Fitting an antibody Fv to ribosomal protein uL11

This site on large ribosomal subunit protein uL11 posed a mixed chemical problem. A proline-rich loop, with few hydrogen-bond donors, lay beside a helix where isoleucine and methionine sat among charged and polar neighbours. A binder had to cover the greasy parts while leaving the polar groups with partners or access to water. All structures and outcomes here were computed, so they are plausible predictions that no measurement has verified.

Target: MAKKITGYLKLQVPAGSATPSPPIGPALGQRGLNIMEFCKAFNAKTQEMEKGAPVPVVITIFADKTFTFEMKQAPVSYFIKKAAKLKSGSKTPGKSVAGRISAKQVREIAEAKMKDLNADNIDAAMRMVEGSARSMGIEVQG

Starting Fv: VH: QITLKESGPTLVKPTQTLTLTCTFSGFSLSAPEIAVSWIRQPPGKALEWLASIYHKDYKAYNPSLKSRLTVTKDTSKNQVVLTMTNMDPVDTATYYCARATMMLLDYWGQGTLVTVSS VL: DIQMTQSPSSLSTSVGDRVTITCRASQDLSKYLAWYQQKPGKAPKLLIYDATKLQSGVASRFSGSGSGTDFTFTISSLQPEDVATYFCQQYAYLPLTFGQGTKLEIK

Numbering runs sequentially along each chain. Binder residues carry VH or VL, and unprefixed residues belong to the target. Each variant was built on the best design so far, called the template.

Initially, VH Tyr54 and VH Tyr58 in CDR-H2 lay against the loop around Ser21, while VH Met102 and VH Met103 in CDR-H3 bridged loop and helix. The VL loops covered the helix and the stretch leading into it.

Variant 1, with VL p.Asp28Ser and VL p.Tyr32Thr in CDR-L1, seemed about neutral for predicted binding. VL position 28 only grazed Asn34 either way. The tyrosine had rested against Met36, Glu37 and Lys40, whereas threonine kept Met36 and hydrogen-bonded to Lys40. VL Asp50 gained a salt bridge to Lys40 and VH Glu33 reached Thr19, perhaps offsetting the lost VL Ser30 bond to Glu37 and VL Tyr91 contact with Met36. The template stayed.

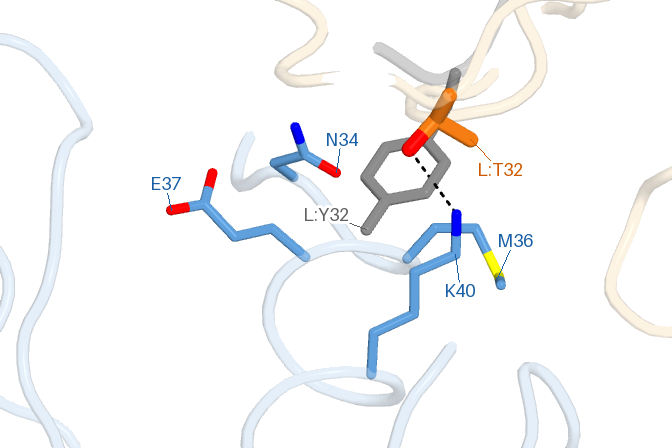
VL p.Tyr32Thr, with the old side chain gray, the new one orange, and target Asn34, Met36, Glu37 and Lys40 blue. The close-ups each come from a single predicted structure, whose polar contacts are dashed; the text goes by what most predictions agree on, which may be fewer bonds.

In variant 2, the binder was altered by VH p.Tyr54Asn and VL p.Ala92Val, and its predicted grip loosened greatly. The tyrosine had touched Ser21, and the alanine, in CDR-L3, had made backbone-to-backbone hydrogen bonds with Ile35 and Met36. Such a close approach may leave little room for branched valine, but the variant had no reliable placement to confirm this.

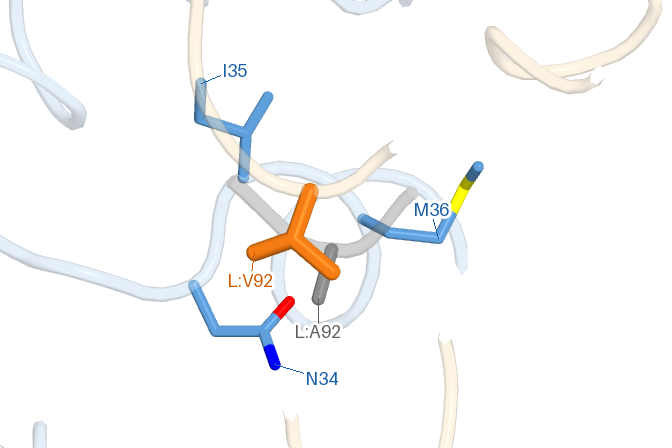
VL p.Ala92Val beside target Asn34, Ile35 and Met36.

Variant 3, with VH p.Tyr54Ile and VH p.Lys59Asn, yielded a binder expected to hold about as firmly as the template, which was retained. Isoleucine preserved the Ser21 contact, suggesting that this did not require a ring, and VH position 59 had no lasting contact in either form. VH Pro32 gained a backbone hydrogen bond to Ser21, while VH Tyr58 lost Ser21 and VH Met103 lost Met36.

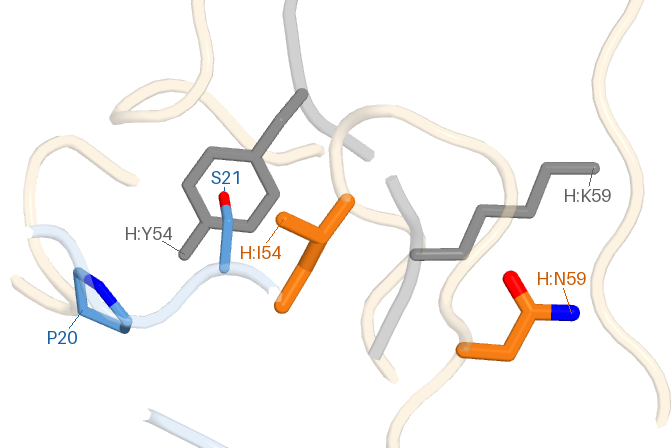
VH p.Tyr54Ile and VH p.Lys59Asn with target Pro20 and Ser21.

Variant 4, pairing VH p.Met103Leu with VL p.Ala92Glu, seemed to hurt predicted binding badly. The methionine had fitted against Pro20, Ile35 and Met36, and the new contacts could not be assigned with confidence. Leucine branches where methionine is slender, and glutamate would bring charge close to the backbone pairing, so either swap could have been responsible.

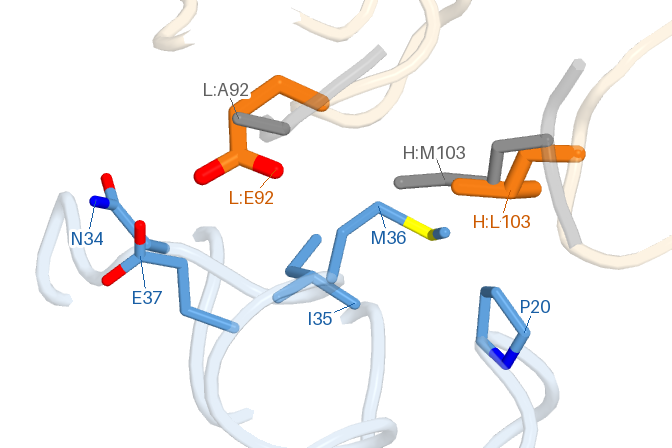
VL p.Ala92Glu and VH p.Met103Leu near target Pro20, Ile35 and Met36.

Variant 5 introduced VH p.Met103Lys and VL p.Tyr93Leu, and the modelled grip became much weaker. No dependable binding geometry emerged. Lysine resembles methionine in reach, but its charge would probably be costly among Pro20, Ile35 and Met36. Removing the CDR-L3 ring that had covered Gly32, Leu33 and Asn34 may have added to the damage.

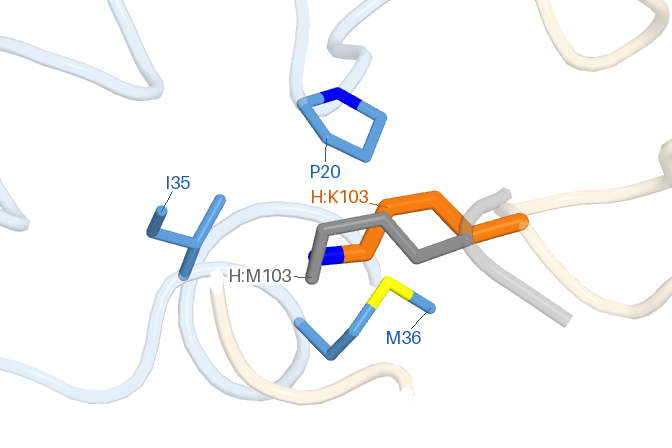
VH p.Met103Lys with target Pro20, Ile35 and Met36.

Variant 6, with VH p.Tyr54Glu and VL p.Ala92Leu, gave a binder predicted to hold far less firmly than the template. Its position on the target was uncertain. Leucine may have crowded the backbone bonds to Ile35 and Met36, although replacing the ring beside Ser21 with an acid was another possible cause.

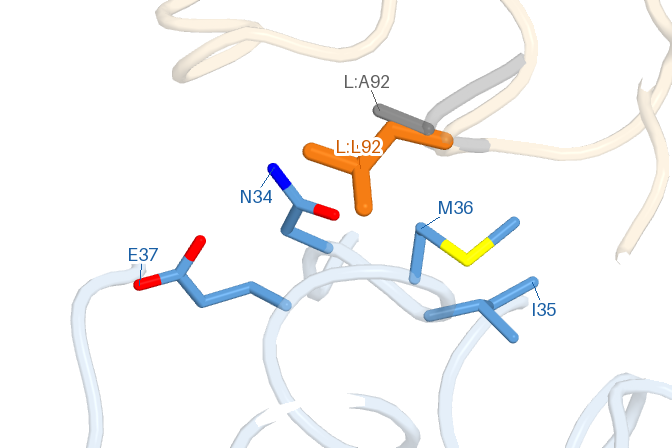
VL p.Ala92Leu, laid onto the earlier design's pose, near target Asn34, Ile35, Met36 and Glu37.

Variant 7, carrying VL p.Tyr32Phe and VL p.Tyr93Pro, appeared to hurt computed binding. Phenylalanine removed only the hydroxyl from the ring that had met Met36, Glu37 and Lys40. Proline removed the ring along Gly32 to Asn34 and constrained the backbone next to VL Ala92. That made proline the likelier culprit on chemical grounds, though there was no trustworthy complex to inspect.

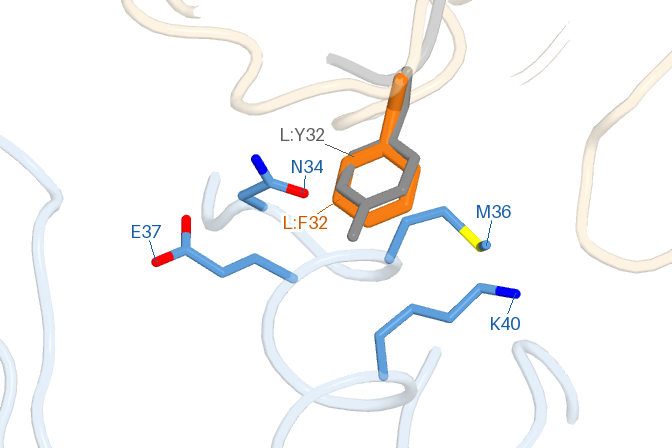
VL p.Tyr32Phe beside target Met36, Glu37 and Lys40.

Variant 8 changed the binder by VH p.Tyr58Arg and VL p.Ala92Phe, sharply loosening its expected grip. The tyrosine had lain against Ser21 and Pro22, and aromatic faces generally suit proline rings. Arginine may have replaced it poorly, while phenylalanine may have obstructed the backbone pairing at Ile35 and Met36. The new arrangement remained unresolved.

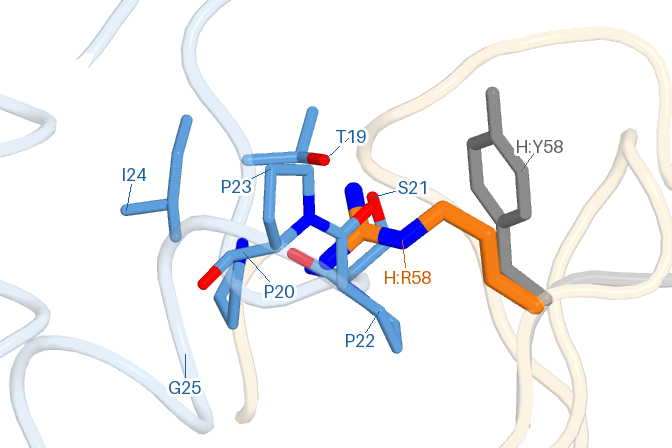
VH p.Tyr58Arg, overlaid on the earlier design's pose, with target residues Thr19 through Gly25.

Variant 9, with VL p.Leu29Tyr and VL p.Ser30Lys, yielded a binder predicted to grip more firmly than the template. VL position 29 only brushed Asn34 before and after. Lysine traded serine's hydrogen bond to Glu37 for packing against that residue, and VH Tyr54 gained contact with Pro20. A positive charge near the acid plausibly helped, although no salt bridge appeared and neither swap was tested alone. Both entered the new template.

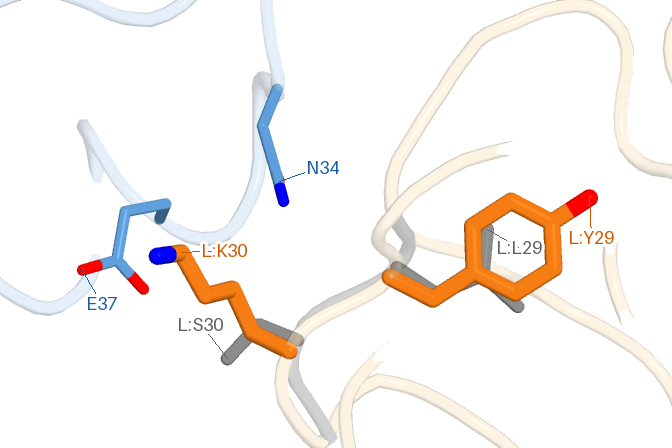
VL p.Ser30Lys and VL p.Leu29Tyr with target Asn34 and Glu37.

Variant 10, combining VH p.Tyr54Glu and VL p.Tyr32Arg, seemed very harmful to modelled binding. The rings that had contacted Pro20 and the Met36, Glu37 and Lys40 patch both gave way to charged groups, and the Fv could not be placed reliably. Glutamate may have suited the proline poorly, and arginine may have been repelled by Lys40.

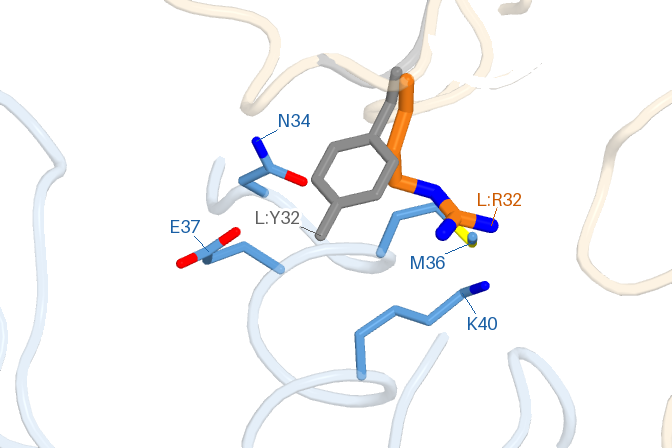
VL p.Tyr32Arg, laid onto the earlier design's pose, beside target Met36, Glu37 and Lys40.

In variant 11, the binder received VL p.Tyr32Arg and VL p.Leu94Tyr, and its predicted hold slackened greatly. No credible new contacts could be read. The CDR-L3 leucine had rested on Ile35, where tyrosine might have been too large. Arginine at VL position 32 had now featured in two large losses, which made it suspect without isolating its effect.

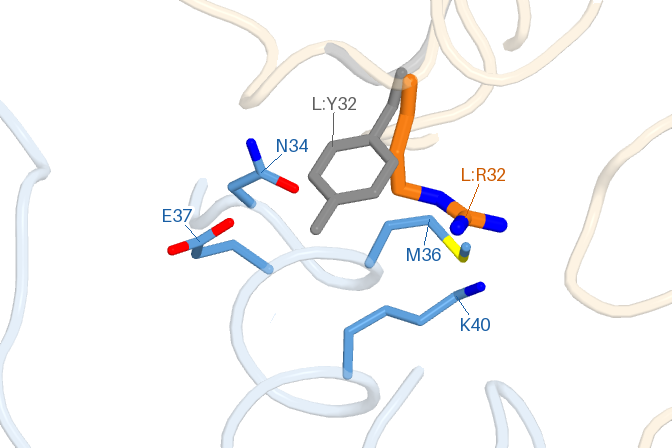
VL p.Tyr32Arg in this variant, superposed on the earlier design's pose, with target Asn34, Met36, Glu37 and Lys40.

Variant 12, with VL p.Lys30His and VL p.Tyr93Glu, produced a binder expected to grip less firmly than the template. Histidine did not sustain lysine's contact with Glu37, and glutamate merely skimmed Gly32 and Leu33 where tyrosine had covered Gly32 through Asn34. VL Ala92 gained a backbone hydrogen bond with Met36, apparently too little to repay the lost packing.

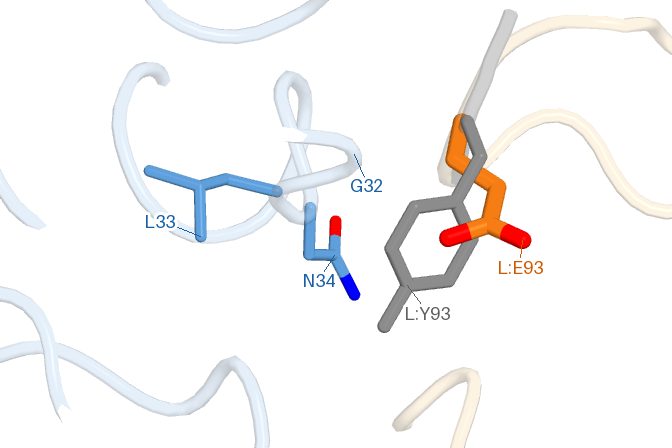
VL p.Tyr93Glu with target Gly32, Leu33 and Asn34.

Variant 13, pairing VH p.Tyr58Trp with VH p.Met103Arg, appeared to damage predicted binding severely. In the template, the tyrosine touched Ser21, Pro22 and Pro26, and the methionine touched Pro20 and Ile35. The variant had no well-defined fit. Arginine's bulk and charge between nonpolar residues offered one explanation, and tryptophan's larger ring another.

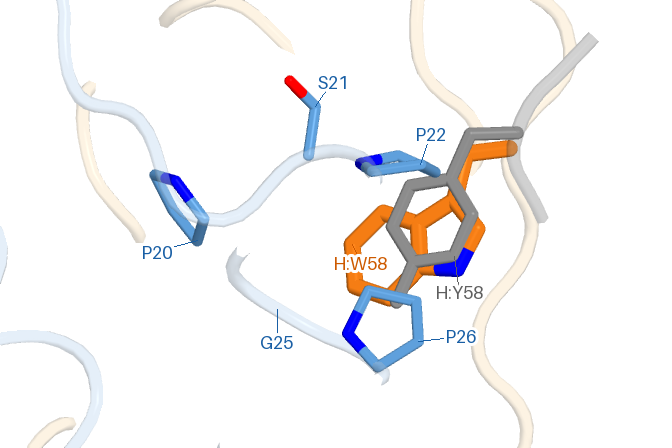
VH p.Tyr58Trp near target Ser21, Pro22 and Pro26.

Variant 14 altered the binder by VH p.Tyr54His and VL p.Tyr32Met, leaving its computed grip about as it was. Histidine only grazed Pro20 and Ser21, where tyrosine had sat against Pro20, but methionine preserved the contacts with Met36, Glu37 and Lys40. A new salt bridge from VL Asp50 to Lys40 may have compensated as VH Pro32 lost Thr19 and VH Met102 lost Cys39. Neither swap was kept.

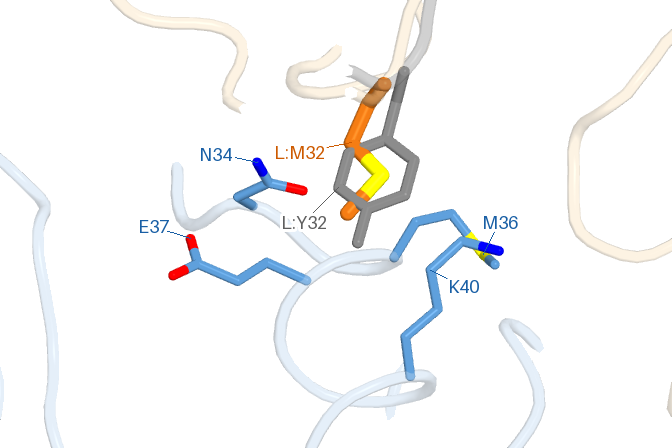
VL p.Tyr32Met beside target Met36, Glu37 and Lys40.

Variant 15, with VH p.Thr101Asp and VH p.Met102Tyr in CDR-H3, seemed to help predicted binding. Tyrosine retained methionine's contacts with Thr19, Pro20, Met36 and Cys39, reached Lys40, and hydrogen-bonded to Asn43. VH Tyr58 also picked up Pro20. A nonpolar ring with a polar tip plausibly suited this greasy patch and its polar rim. VH position 101 made no persistent contact either way, though aspartate could have acted indirectly. Both swaps were carried forward.

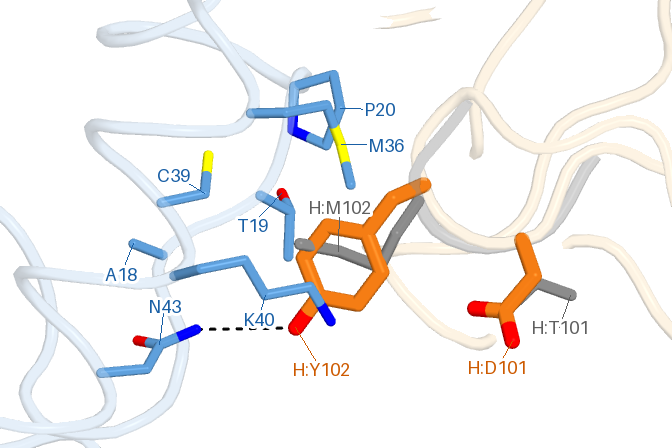
VH p.Met102Tyr and VH p.Thr101Asp with target Thr19, Pro20, Met36, Cys39, Lys40 and Asn43.

Variant 16 brought in VH p.Ala60Val and the reversion VL p.Tyr29Leu, and the modelled grip tightened. In CDR-H2, valine reached Pro22, whereas alanine had made no stable target contact. VL position 29 still only brushed Asn34, and VL Tyr32 lost a hydrogen bond to Glu37. The added nonpolar contact was the likelier source of the gain, though the swaps were not separated. This became the template.

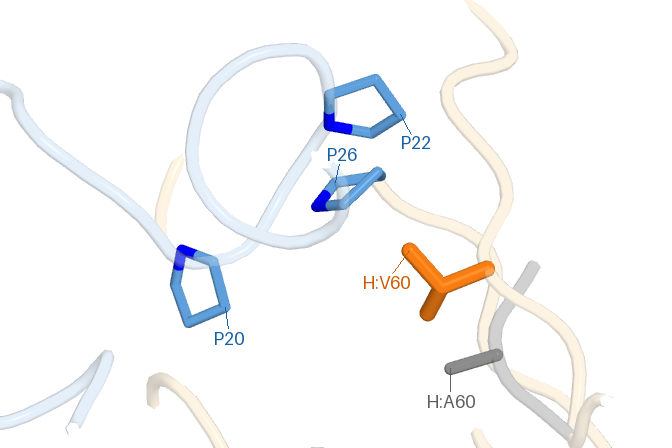
VH p.Ala60Val near target Pro20, Pro22 and Pro26.

Variant 17, with VH p.Tyr54Leu and VL p.Tyr91Arg, yielded a binder predicted to hold less firmly than the template. Leucine kept Ser21 but lost Pro20, and arginine in CDR-L3 scarcely reached Met36, against which tyrosine had rested. VH Tyr102 also lost Pro20, and VH Met103 lost Ile35 and Met36, suggesting that the disturbance spread into the nonpolar centre.

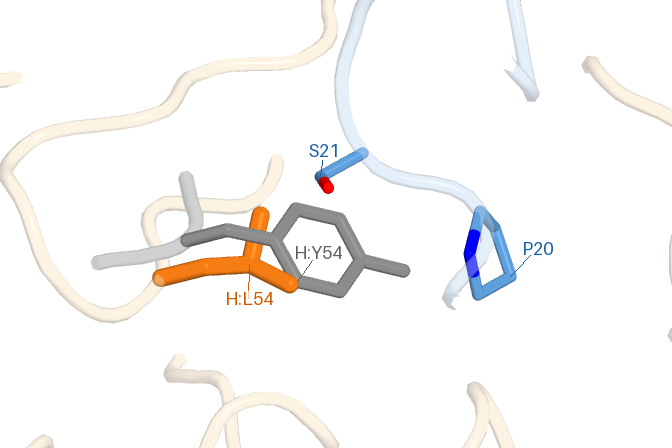
VH p.Tyr54Leu with target Pro20 and Ser21.

The best design overall was variant 16: VH: QITLKESGPTLVKPTQTLTLTCTFSGFSLSAPEIAVSWIRQPPGKALEWLASIYHKDYKVYNPSLKSRLTVTKDTSKNQVVLTMTNMDPVDTATYYCARADYMLLDYWGQGTLVTVSS VL: DIQMTQSPSSLSTSVGDRVTITCRASQDLKKYLAWYQQKPGKAPKLLIYDATKLQSGVASRFSGSGSGTDFTFTISSLQPEDVATYFCQQYAYLPLTFGQGTKLEIK

It differed from the start by VH p.Ala60Val, VH p.Thr101Asp, VH p.Met102Tyr and VL p.Ser30Lys. Its predicted binding was far better than the starting Fv's, with moderate confidence in the modelled interface.

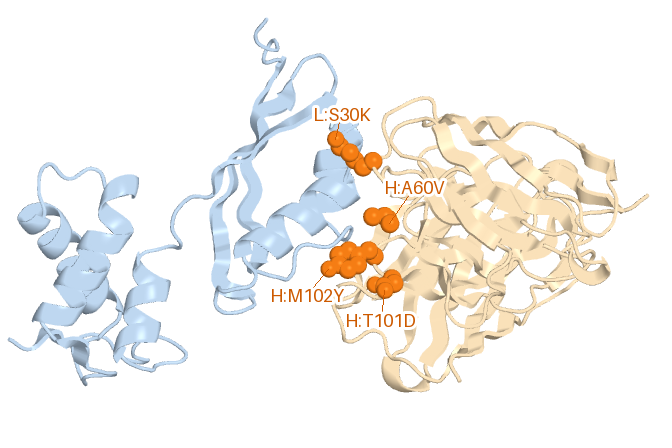
The whole final complex, with the target pale blue, the binder pale orange, and side chains that differ from the start as orange spheres.

Taken together, the predictions favored nonpolar cover over Pro20, Pro22, Ile35 and Met36, with polar groups at the edges. In the centre, that meant flexible VH Met103, the ring of VL Tyr91, and VH Tyr102 reaching Asn43. Aromatic VH Tyr58 and compact VH Val60 covered the proline loop. Around the start of the helix, the preferred set was small VL Ala92 for backbone pairing, aromatic VL Tyr93 and aliphatic VL Leu94, with positively charged VL Lys30 beside Glu37. There was some latitude at VH position 54, where isoleucine and histidine appeared in neutral variants, and at VL position 32, where threonine and methionine did.

The predictions disfavored every variant that enlarged VL Ala92, replaced VH Met103 or VL Tyr93, or put a charged side chain in place of a contacting tyrosine. Because the swaps always came in pairs, these patterns were inferences about individual positions, but they pointed toward preserving the close backbone approach and keeping charge at the rim.